Interviewer: The target is a dUTPase from Planococcaceae. Where is the site?

Designer: On lysine-rich helices and neighbouring loops, including the C-terminal tail. Every structure and outcome here is computed, not measured.

Interviewer: The target's sequence is: MNLDKLFEVQRGLDAEITKNHPVVFGENRLRKNILATLTEVAECANEFPEVFKFWSNKKNDKKKGLVELVDILHFLLSIGNEHEHGHGLIQVEELKKSSDIADCMIDMCFQISCIEFVKEAHTNSFIRFSELTHLLGFTWHEVEEAYLAKNKLNYQRQDTGY

The starting antibody Fv is: VH: QVQLQQSGTELVMPGASVKMSCKASGYTFTAYEMHWVKQRPGQGLEWIGSIIPEDGHTSHNEKFKGKATLTVDESSSTAYMQLSSLTSEDSAVYFCSRFDFIELTMDYWGQGTSVTVSS VL: DIVLTQSPAILSVSPGERVSFSCRASQNIHKYLHWYQQRTNESPRLIIKYATQLQSGIPSRFSGSGSGTDFTLSINSVESEDIADYYCQQSDEFPYTFGGGTKLELK

Here is the predicted structure of the unmutated complex.
């Protein structure tokens, strides 16, 4: 997984967002991005009820799940650009730490919550994200293409009051 | 199977308004956008705009701002377009189309609603 | 607005012949070009996405090529069911725009 290109693409969108929604003096935008990331992990979990909703017959929605994964990636990249993290290549293809999707999501939330305080937490968040995408049955190519398409659409919409 | 069922033919007077519907089935309504396209006889296709069902956000071709109003009713999986201040230029077939915001494509189309503005 | 110019306006062919449809964009739209088929009295049908990718359920005799500003749709052996109008459409920037169309007809 080559994150350097994705960080560069995200910088373009983040700059456009800031132009249309300037940072207010005293605003902690990092903490807002952390909260947004946690929210997207929860929304992703809700698209895979078979993982944890033992009380329900509701079925997974892989299409909506991909949308939520792309939203998680968007915020992780934005956090990295804000803190000048994510320079260089992250090697993730050998990550087989968890066989349980629920445990992967729980640990990812833990890492995201620690980003302000733990040096490795942002990198570990990406490692868990990569593991999660494989456990949910996506390739990196699928996630990368979906990210690029949604990033482009979000950029197109910045001039429409989105 | 994905299906977009549009409302029937409209014959209307100049200056009036018309509201047409597009009922979606066979997919998760909030996982996709709804886009609208105009086709006049012997003319090409014109993109009118889009609506995101989840939050109601719209994007319009500038040509159709003030002419077309896009709304959704998420509970019935139905998108609506209202055309106002009708003139003969508004006589056309209007399509709704499901838009895949990951692939940036209009992958399924309704059968079209024909609007005729009598002179 | 991005202008898409399709040529020729009409293609007349015999069954079994190979045909090509041209679409030229007024600026670089990268790979964000899609092709639609519209038979008489029907709605448009997506056939090629991202310039080259065949949509599910579309016969393999259809193919697309090109990037940037010059795009081509091809049918390697025309069948009678392929008689339709063909439109290119760009999704690189708002407003999304369509080409003027090319009519395919049989001799």
């Amino acid at each position: 997984m080559n994150l350097d290109k994705l960080f560069e693409v995200q910088r373009g969108l983040d700059a456009e967002i800031t132009k249309n929604h300037p940072v207010v003096f005293g605003e902690n935008r990092l903490r807002k991005n952390i909260l947004a990331t946690l929210t997207e992990v929860a929304e992703c979990a809700n698209e895979f009820p078979e993982v944890f909703k033992f009380w329900s017959n509701k079925k997974n929605d892989k299409k909506k799940g991909l949308v939520e994964l792309v939203d998680i990636l968007h915020f992780l990249l934005s956090i990295g650009n804000e803190h000048e993290h994510g320079h260089g290549l992250i090697q993730v293809e050998e990550l087989k730490k968890s066989s349980d999707i629920a445990d992967c999501m729980i640990d990812m939330c833990f890492q995201i919550s620690c980003i302000e305080f733990v040096k490795e937490a942002h990198t570990n968040s990406f490692i868990r994200f990569s593991e999660l995408t494989h456990l949910l049955g996506f390739t990196w190519h699928e996630v990368e293409e979906a990210y690029l398409a949604k990033n482009k659409l979000n950029y197109q919409r910045q001039d429409t009051g989105y | 199977q994905v299906q977009l069922q549009q409302s029937g033919t409209e014959l209307v007077m100049p200056g009036a308004s018309v509201k047409m519907s597009c009922k979606a089935s066979g997919y998760t309504f909030t996982a996709y956008e709804m886009h609208w396209v105009k086709q006049r006889p012997g003319q090409g296709l014109e993109w009118i705009g889009s609506i995101i069902p989840e939050d109601g956000h719209t994007s319009h071709n500038e040509k159709f701002k003030g002419k077309a109003t896009l709304t959704v009713d998420e509970s019935s999986s139905t998108a609506y377009m209202q055309l106002s201040s009708l003139t003969s230029e508004d006589s056309a077939v209007y399509f709704c189309s499901r838009f895949d915001f990951i692939e940036l494509t209009m992958d399924y189309w309704g059968q079209g609603t024909s609007v005729t503005v009598s002179s | 607005d991005i202008v898409l110019t399709q040529s020729p306006a009409i293609l007349s062919v015999s069954p079994g012949e190979r045909v090509s449809f041209s679409c030229r964009a007024s600026q670089n739209i990268h790979k964000y070009l899609h092709w639609y088929q519209q038979r008489t009295n029907e709605s448009p049908r997506l056939i090629i996405k991202y310039a080259t990718q065949l949509q599910s359920g579309i016969p393999s005799r259809f193919s697309g090529s090109g990037s940037g500003t010059d795009f081509t749709l091809s049918i390697n052996s025309v069948e009678s069911e392929d008689i339709a109008d063909y439109y290119c459409q760009q999704s690189d920037e708002f407003p999304y725009t369509f080409g003027g169309g090319t009519k395919l007809e049989l001799k």

Designer: Numbering is sequential along each chain. Antibody residues are labelled heavy-chain or light-chain; unlabelled residues are the target's. Each trial mutates the template, the best design so far.

Interviewer: Take heavy-chain T28->S/I102->L/E103->S. The threonine hydrogen-bonds to D61, the isoleucine touches K63, L66 and A146, and the glutamate has no steady partner. Is binding increased, decreased or unchanged?

Designer: Predicted to increase, so this becomes the template. Heavy-chain S28 keeps the bond, the leucine rests against L66 and A146, and heavy-chain S103 stays free. Leucine may fit this nonpolar patch better, but its contribution isn't isolated.

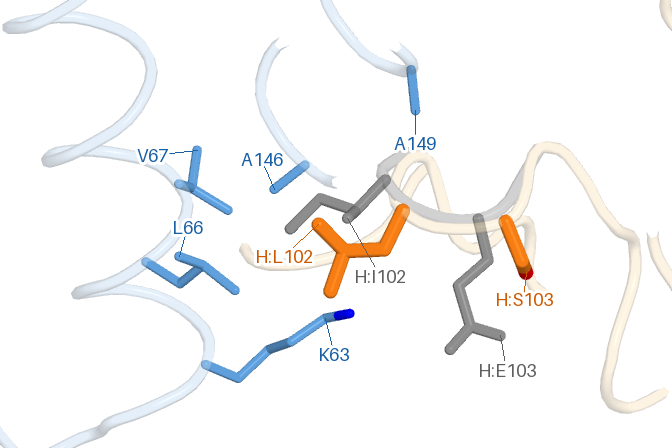
Heavy-chain I102->L/E103->S near K63, L66 and A146, with old side chains gray, new ones orange and target residues blue. Only one of the repeated predictions is pictured each time, with dashes for its possible hydrogen bonds; the text goes by what most predictions agree on, which may be fewer bonds.

Interviewer: Heavy-chain Y32->F/L102->R with light-chain D92->N changes, respectively, a K63 contact, that leucine and a K152 salt bridge. Recognition would suffer: true or false?

Designer: True, and severely, by prediction. No reliable binding arrangement emerges. Arginine may be unwelcome beside L66, though any of the three could be responsible.

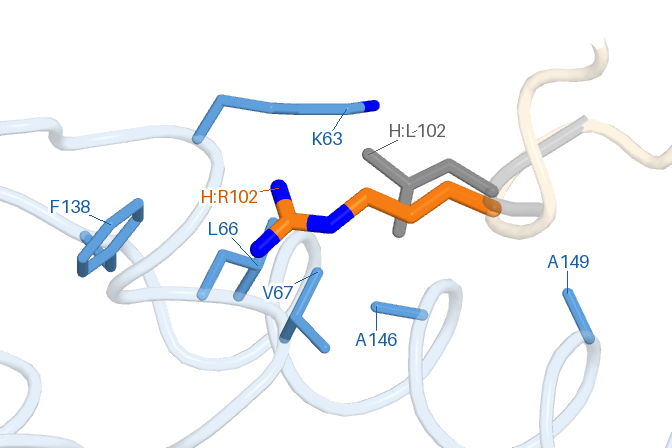
Heavy-chain L102->R, overlaid on the template's pose, near L66, V67 and A146.

Interviewer: Heavy-chain S28->T/E33->S/F101->Y/L102->A alters the D61 bond, an R157 salt bridge, a ring against V67 and K150, and the leucine again. Does it bind more or less avidly?

Designer: Far less avidly, the model suggests, and it cannot place the antibody with confidence. Removing the bridge and shrinking the leucine are plausible causes.

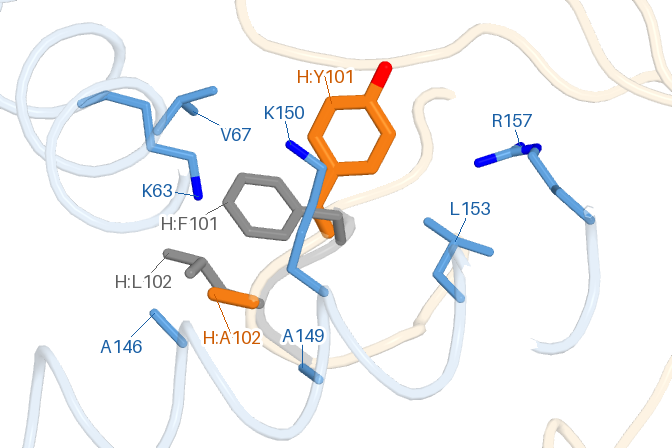
Heavy-chain F101->Y/L102->A, overlaid on the template's pose, near V67, A146 and K150.

Interviewer: In heavy-chain T30->L/D100->N with light-chain F94->L/Y96->H, the threonine touches K64, the aspartate pairs with K63, and both rings meet Q156. Your verdict?

Designer: Unfavourable; predicted binding falls sharply. The complex is too uncertain to read, but neutralising the acid and shrinking the rings could both cost grip.

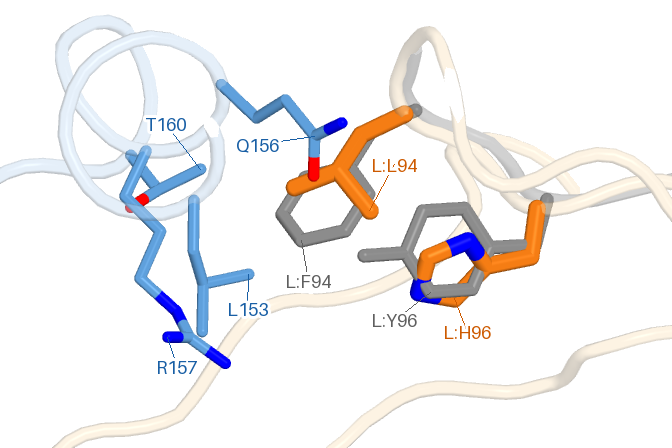
Light-chain F94->L/Y96->H, overlaid on the template's pose, near Q156 and R157.

Interviewer: Heavy-chain F101->E alone replaces the ring against V67 and K150. Is it a better binder than the template?

Designer: Yes, it's predicted to be, and it carries forward. Glutamate forms a salt bridge with K150, while heavy-chain L102 picks up V67 and K150. An acid probably suits the surrounding lysines, with the leucine taking over the packing.

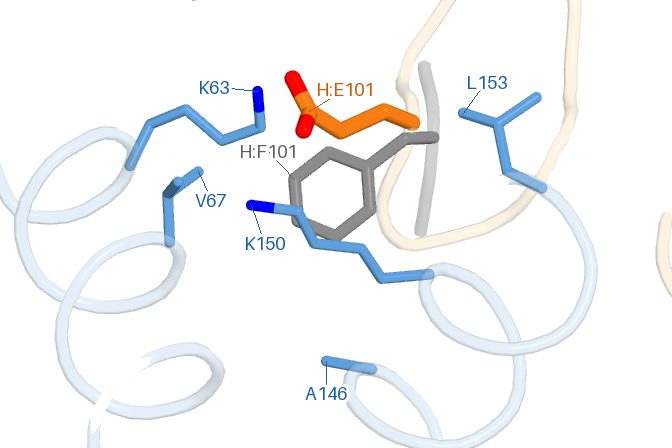
Heavy-chain F101->E near K63, V67 and K150.

Interviewer: In heavy-chain S28->A/I52->D/L102->W, serine grazes D61 and K64, isoleucine lies against R157 and Y162, and leucine fills the patch around L66. The effect?

Designer: Negative, strongly so in the prediction. Aspartate pairs with R157 but gives up Y162, and tryptophan misses K150. The new salt bridge apparently cannot offset disturbed packing.

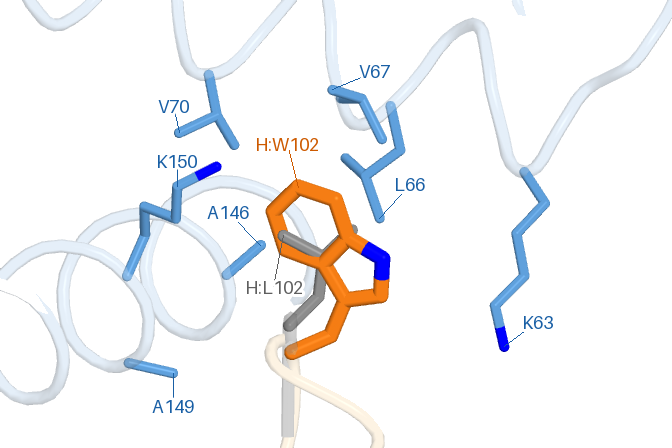
Heavy-chain L102->W near L66, V67, A146 and K150.

Interviewer: Light-chain E93->Q changes a residue that only brushes Q156. How would you classify binding?

Designer: Essentially unchanged in the model, so the template stays. Glutamine is equally peripheral, suggesting this charge matters little.

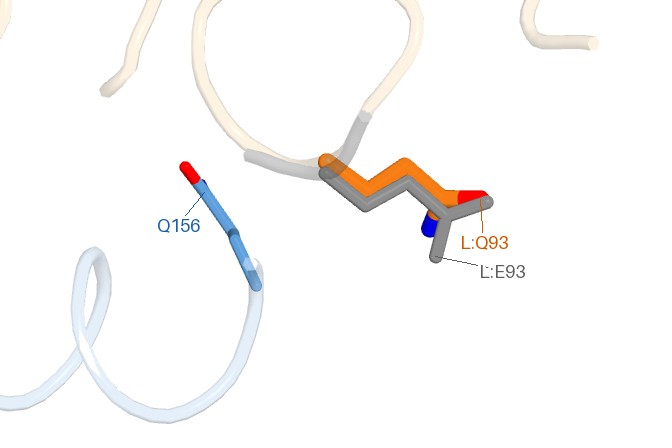
Light-chain E93->Q beside Q156.

Interviewer: In light-chain T52->D/Q55->M/S91->V/E93->Q, the first two lack steady contacts, the serine's backbone bonds to Q156, and the glutamate brushes it. Recognition would suffer: true or false?

Designer: False; predicted recognition improves, and all four enter the template. Valine keeps the backbone bond, and light-chain K49 gains a salt bridge with E145. The mutated residues' own contacts are unchanged and don't explain the gain.

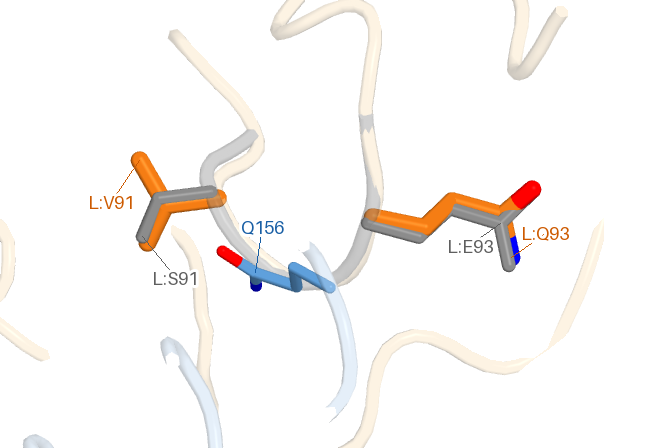
Light-chain S91->V/E93->Q beside Q156.

Interviewer: Heavy-chain Y32->F/L102->A/L104->W changes the ring on K63, the leucine by L66, and another leucine against A149, K152 and L153. More avid or less?

Designer: Much less, as computed, with no dependable placement. Shrinking one leucine and enlarging the other may spoil the fit against the helices.

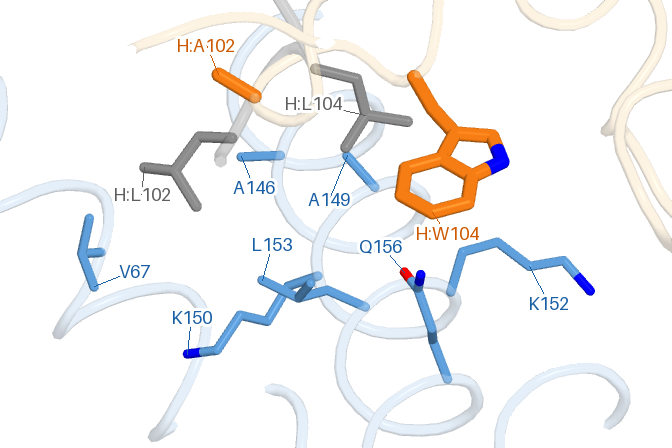
Heavy-chain L102->A/L104->W near V67, A146, A149 and L153.

Interviewer: Heavy-chain L104->W now joins light-chain Y32->D/F94->V. The leucine and tyrosine touch K152; the phenylalanine covers L153, Q156 and R157. What verdict?

Designer: Unfavourable; modelled binding drops steeply. Tryptophan keeps the leucine's partners and aspartate pairs with K152, but valine makes no steady contact. Lost aromatic packing is a likely contributor.

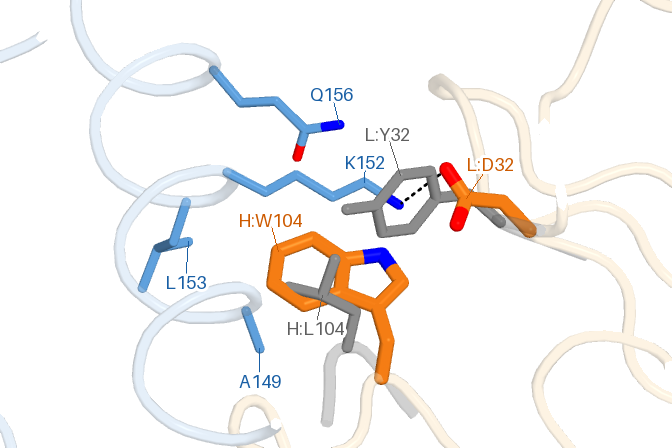
Heavy-chain L104->W and light-chain Y32->D near A149, K152 and L153.

Interviewer: Light-chain Q93->S shortens a residue at the fringe of Q156. Does it beat the template?

Designer: No, they're predicted to be on par, and glutamine stays. Serine also just skims Q156, so the position seems tolerant.

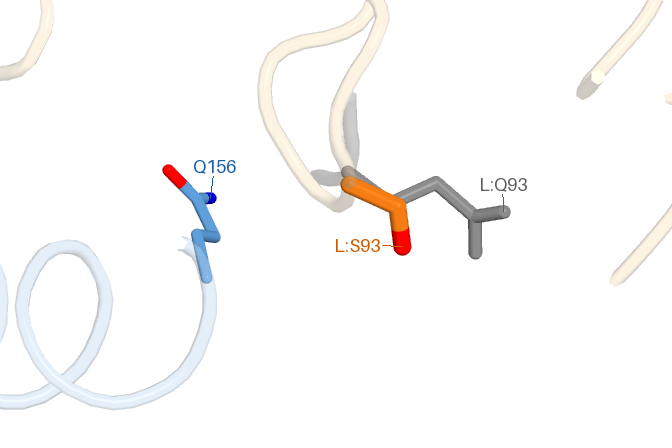
Light-chain Q93->S beside Q156.

Interviewer: Heavy-chain Y32->E replaces the ring lying against K63. A verdict on its effect?

Designer: Negative, by prediction. Glutamate bridges to K63, but heavy-chain E101 loses the bridge it makes there in the template, and heavy-chain T30 and heavy-chain A31 lose hydrogen bonds. Another acid may merely compete for that lysine, whereas the ring may steady the loop.

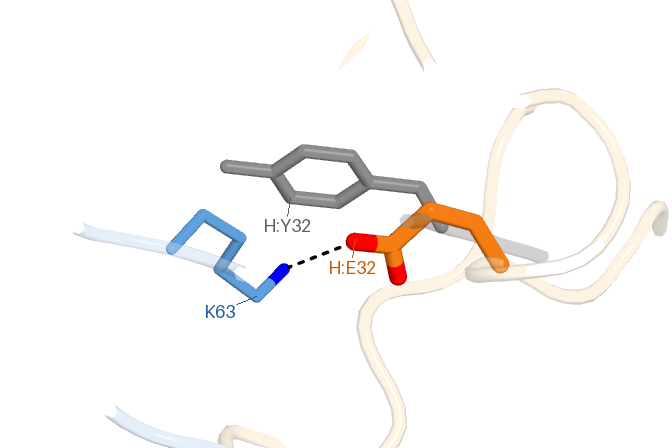
Heavy-chain Y32->E beside K63.

Interviewer: Heavy-chain S28->T/L102->K/S103->D changes two marginal serines and the leucine touching K63, L66, V67, A146 and K150. Increased, decreased or unchanged?

Designer: Computed binding is greatly decreased. Lysine retains only L66 and A146, while the other two remain marginal. A positive charge probably sits badly in a nonpolar patch flanked by lysines.

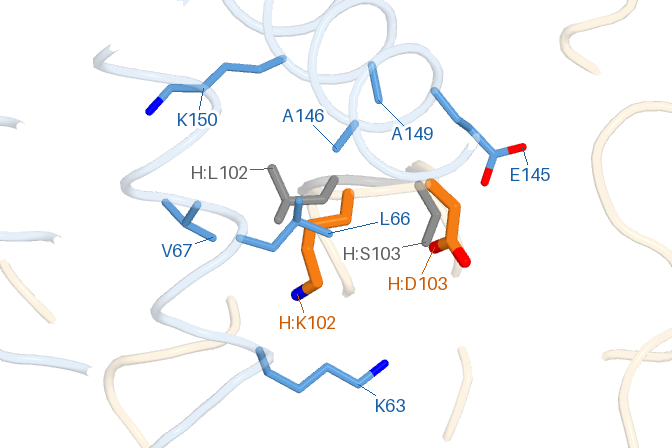
Heavy-chain L102->K/S103->D near K63, L66, E145 and A146.

Interviewer: Consider heavy-chain S28->T/I52->R/D55->E with light-chain D92->N. The isoleucine contacts R157 and Y162, the light-chain aspartate pairs with K152, and the others hardly reach the target. Recognition would suffer: true or false?

Designer: True, it's expected to weaken. Threonine bonds to D61, but arginine brings positive charge near K150 and R157, and asparagine trades the salt bridge for a hydrogen bond. Both charge changes plausibly hurt on this basic surface.

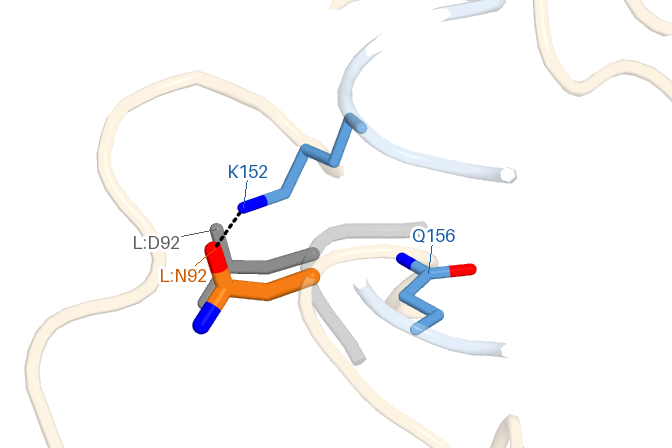
Light-chain D92->N near K152 and Q156.

Interviewer: In heavy-chain S28->T/H57->F/L104->H, serine skims D61, histidine hydrogen-bonds to T160, and leucine covers A149, K152 and L153. Is binding more or less avid?

Designer: Far less, the prediction says. Threonine again bonds to D61, but phenylalanine loses T160, and the new histidine bonds to A149's backbone while releasing L153. Those losses may outweigh the added bonds.

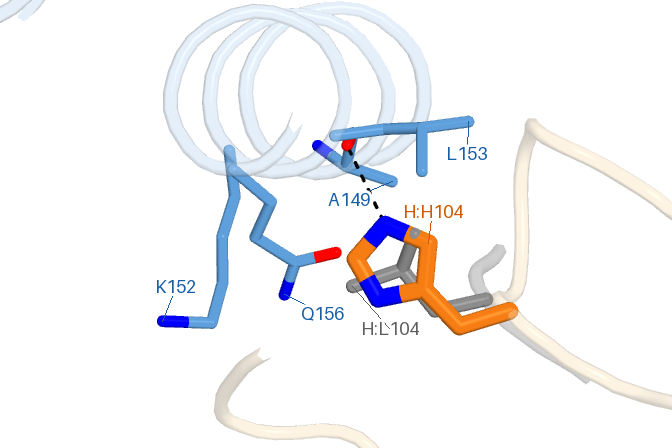
Heavy-chain L104->H near A149, K152 and L153.

Interviewer: Heavy-chain A31->I/Y32->H/D100->H with light-chain F94->W changes three partners of K63 and the ring over L153, Q156 and R157. Your verdict?

Designer: Unfavourable, with a large predicted drop. Tryptophan adds a T160 contact and a hydrogen bond to Q156, but all three heavy-chain positions let go of K63, which probably dominates.

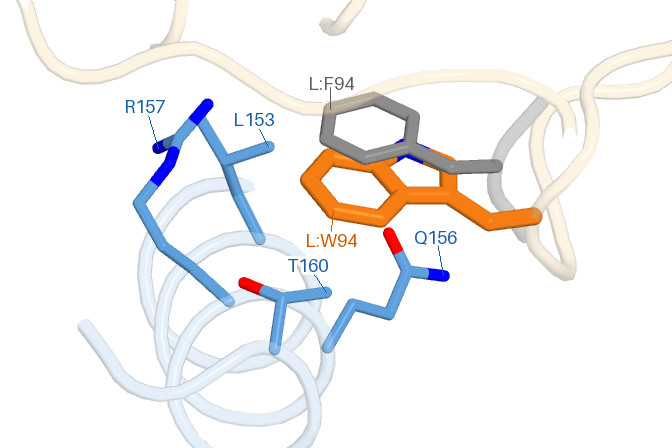
Light-chain F94->W near L153, Q156, R157 and T160.

Interviewer: Heavy-chain T30->E/S103->E/L104->Y with light-chain D92->I alters a K64 hydrogen bond, a glancing A149 contact, the leucine on L153 and the K152 salt bridge. Is this a better binder?

Designer: No, it's modelled as far poorer. Tyrosine adds bonds to the backbone of A149 and L153, but the K64 bond disappears and isoleucine abandons K152. Releasing those lysines may explain part of it.

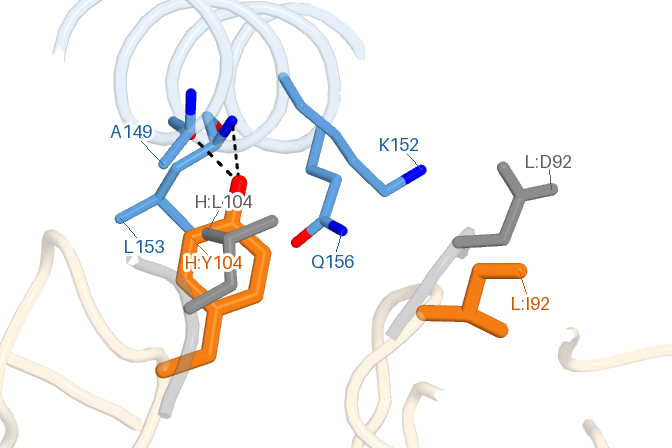
Heavy-chain L104->Y and light-chain D92->I near A149, K152, L153 and Q156.

Interviewer: Which design is best overall?

Designer: The one carrying heavy-chain T28->S/F101->E/I102->L/E103->S and light-chain T52->D/Q55->M/S91->V/E93->Q. It is predicted to bind far better than the start, with a confidently modelled interface.

Its sequence is: VH: QVQLQQSGTELVMPGASVKMSCKASGYSFTAYEMHWVKQRPGQGLEWIGSIIPEDGHTSHNEKFKGKATLTVDESSSTAYMQLSSLTSEDSAVYFCSRFDELSLTMDYWGQGTSVTVSS VL: DIVLTQSPAILSVSPGERVSFSCRASQNIHKYLHWYQQRTNESPRLIIKYADQLMSGIPSRFSGSGSGTDFTLSINSVESEDIADYYCQQVDQFPYTFGGGTKLELK

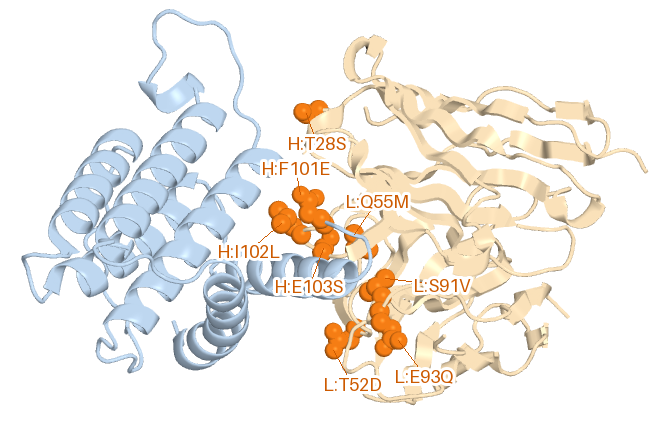
The final complex, with the target pale blue, the binder pale orange and side chains that differ from the start as orange spheres.

Interviewer: What does this target want from a binder?

Designer: The predictions favour well-placed acids around a nonpolar centre. Heavy-chain D100 and heavy-chain E101 pair with K63, heavy-chain E33 with R157, and light-chain D92 with K152. Only heavy-chain E101 has its benefit shown by a single mutation.

At the centre, they favour medium-sized aliphatic side chains: heavy-chain L102 against L66, V67 and A146, and heavy-chain L104 against A149 and L153. Around them, they favour keeping the rings of heavy-chain Y32, light-chain F94 and light-chain Y96, with heavy-chain I52 and heavy-chain H57 holding the tail. Light-chain position 93 tolerates several polar residues.

They disfavour positive charge near the target's basic residues, resizing the central leucines, and trading packing for an extra salt bridge. Most of these warnings come from combined mutations, so blame for any one remains an inference.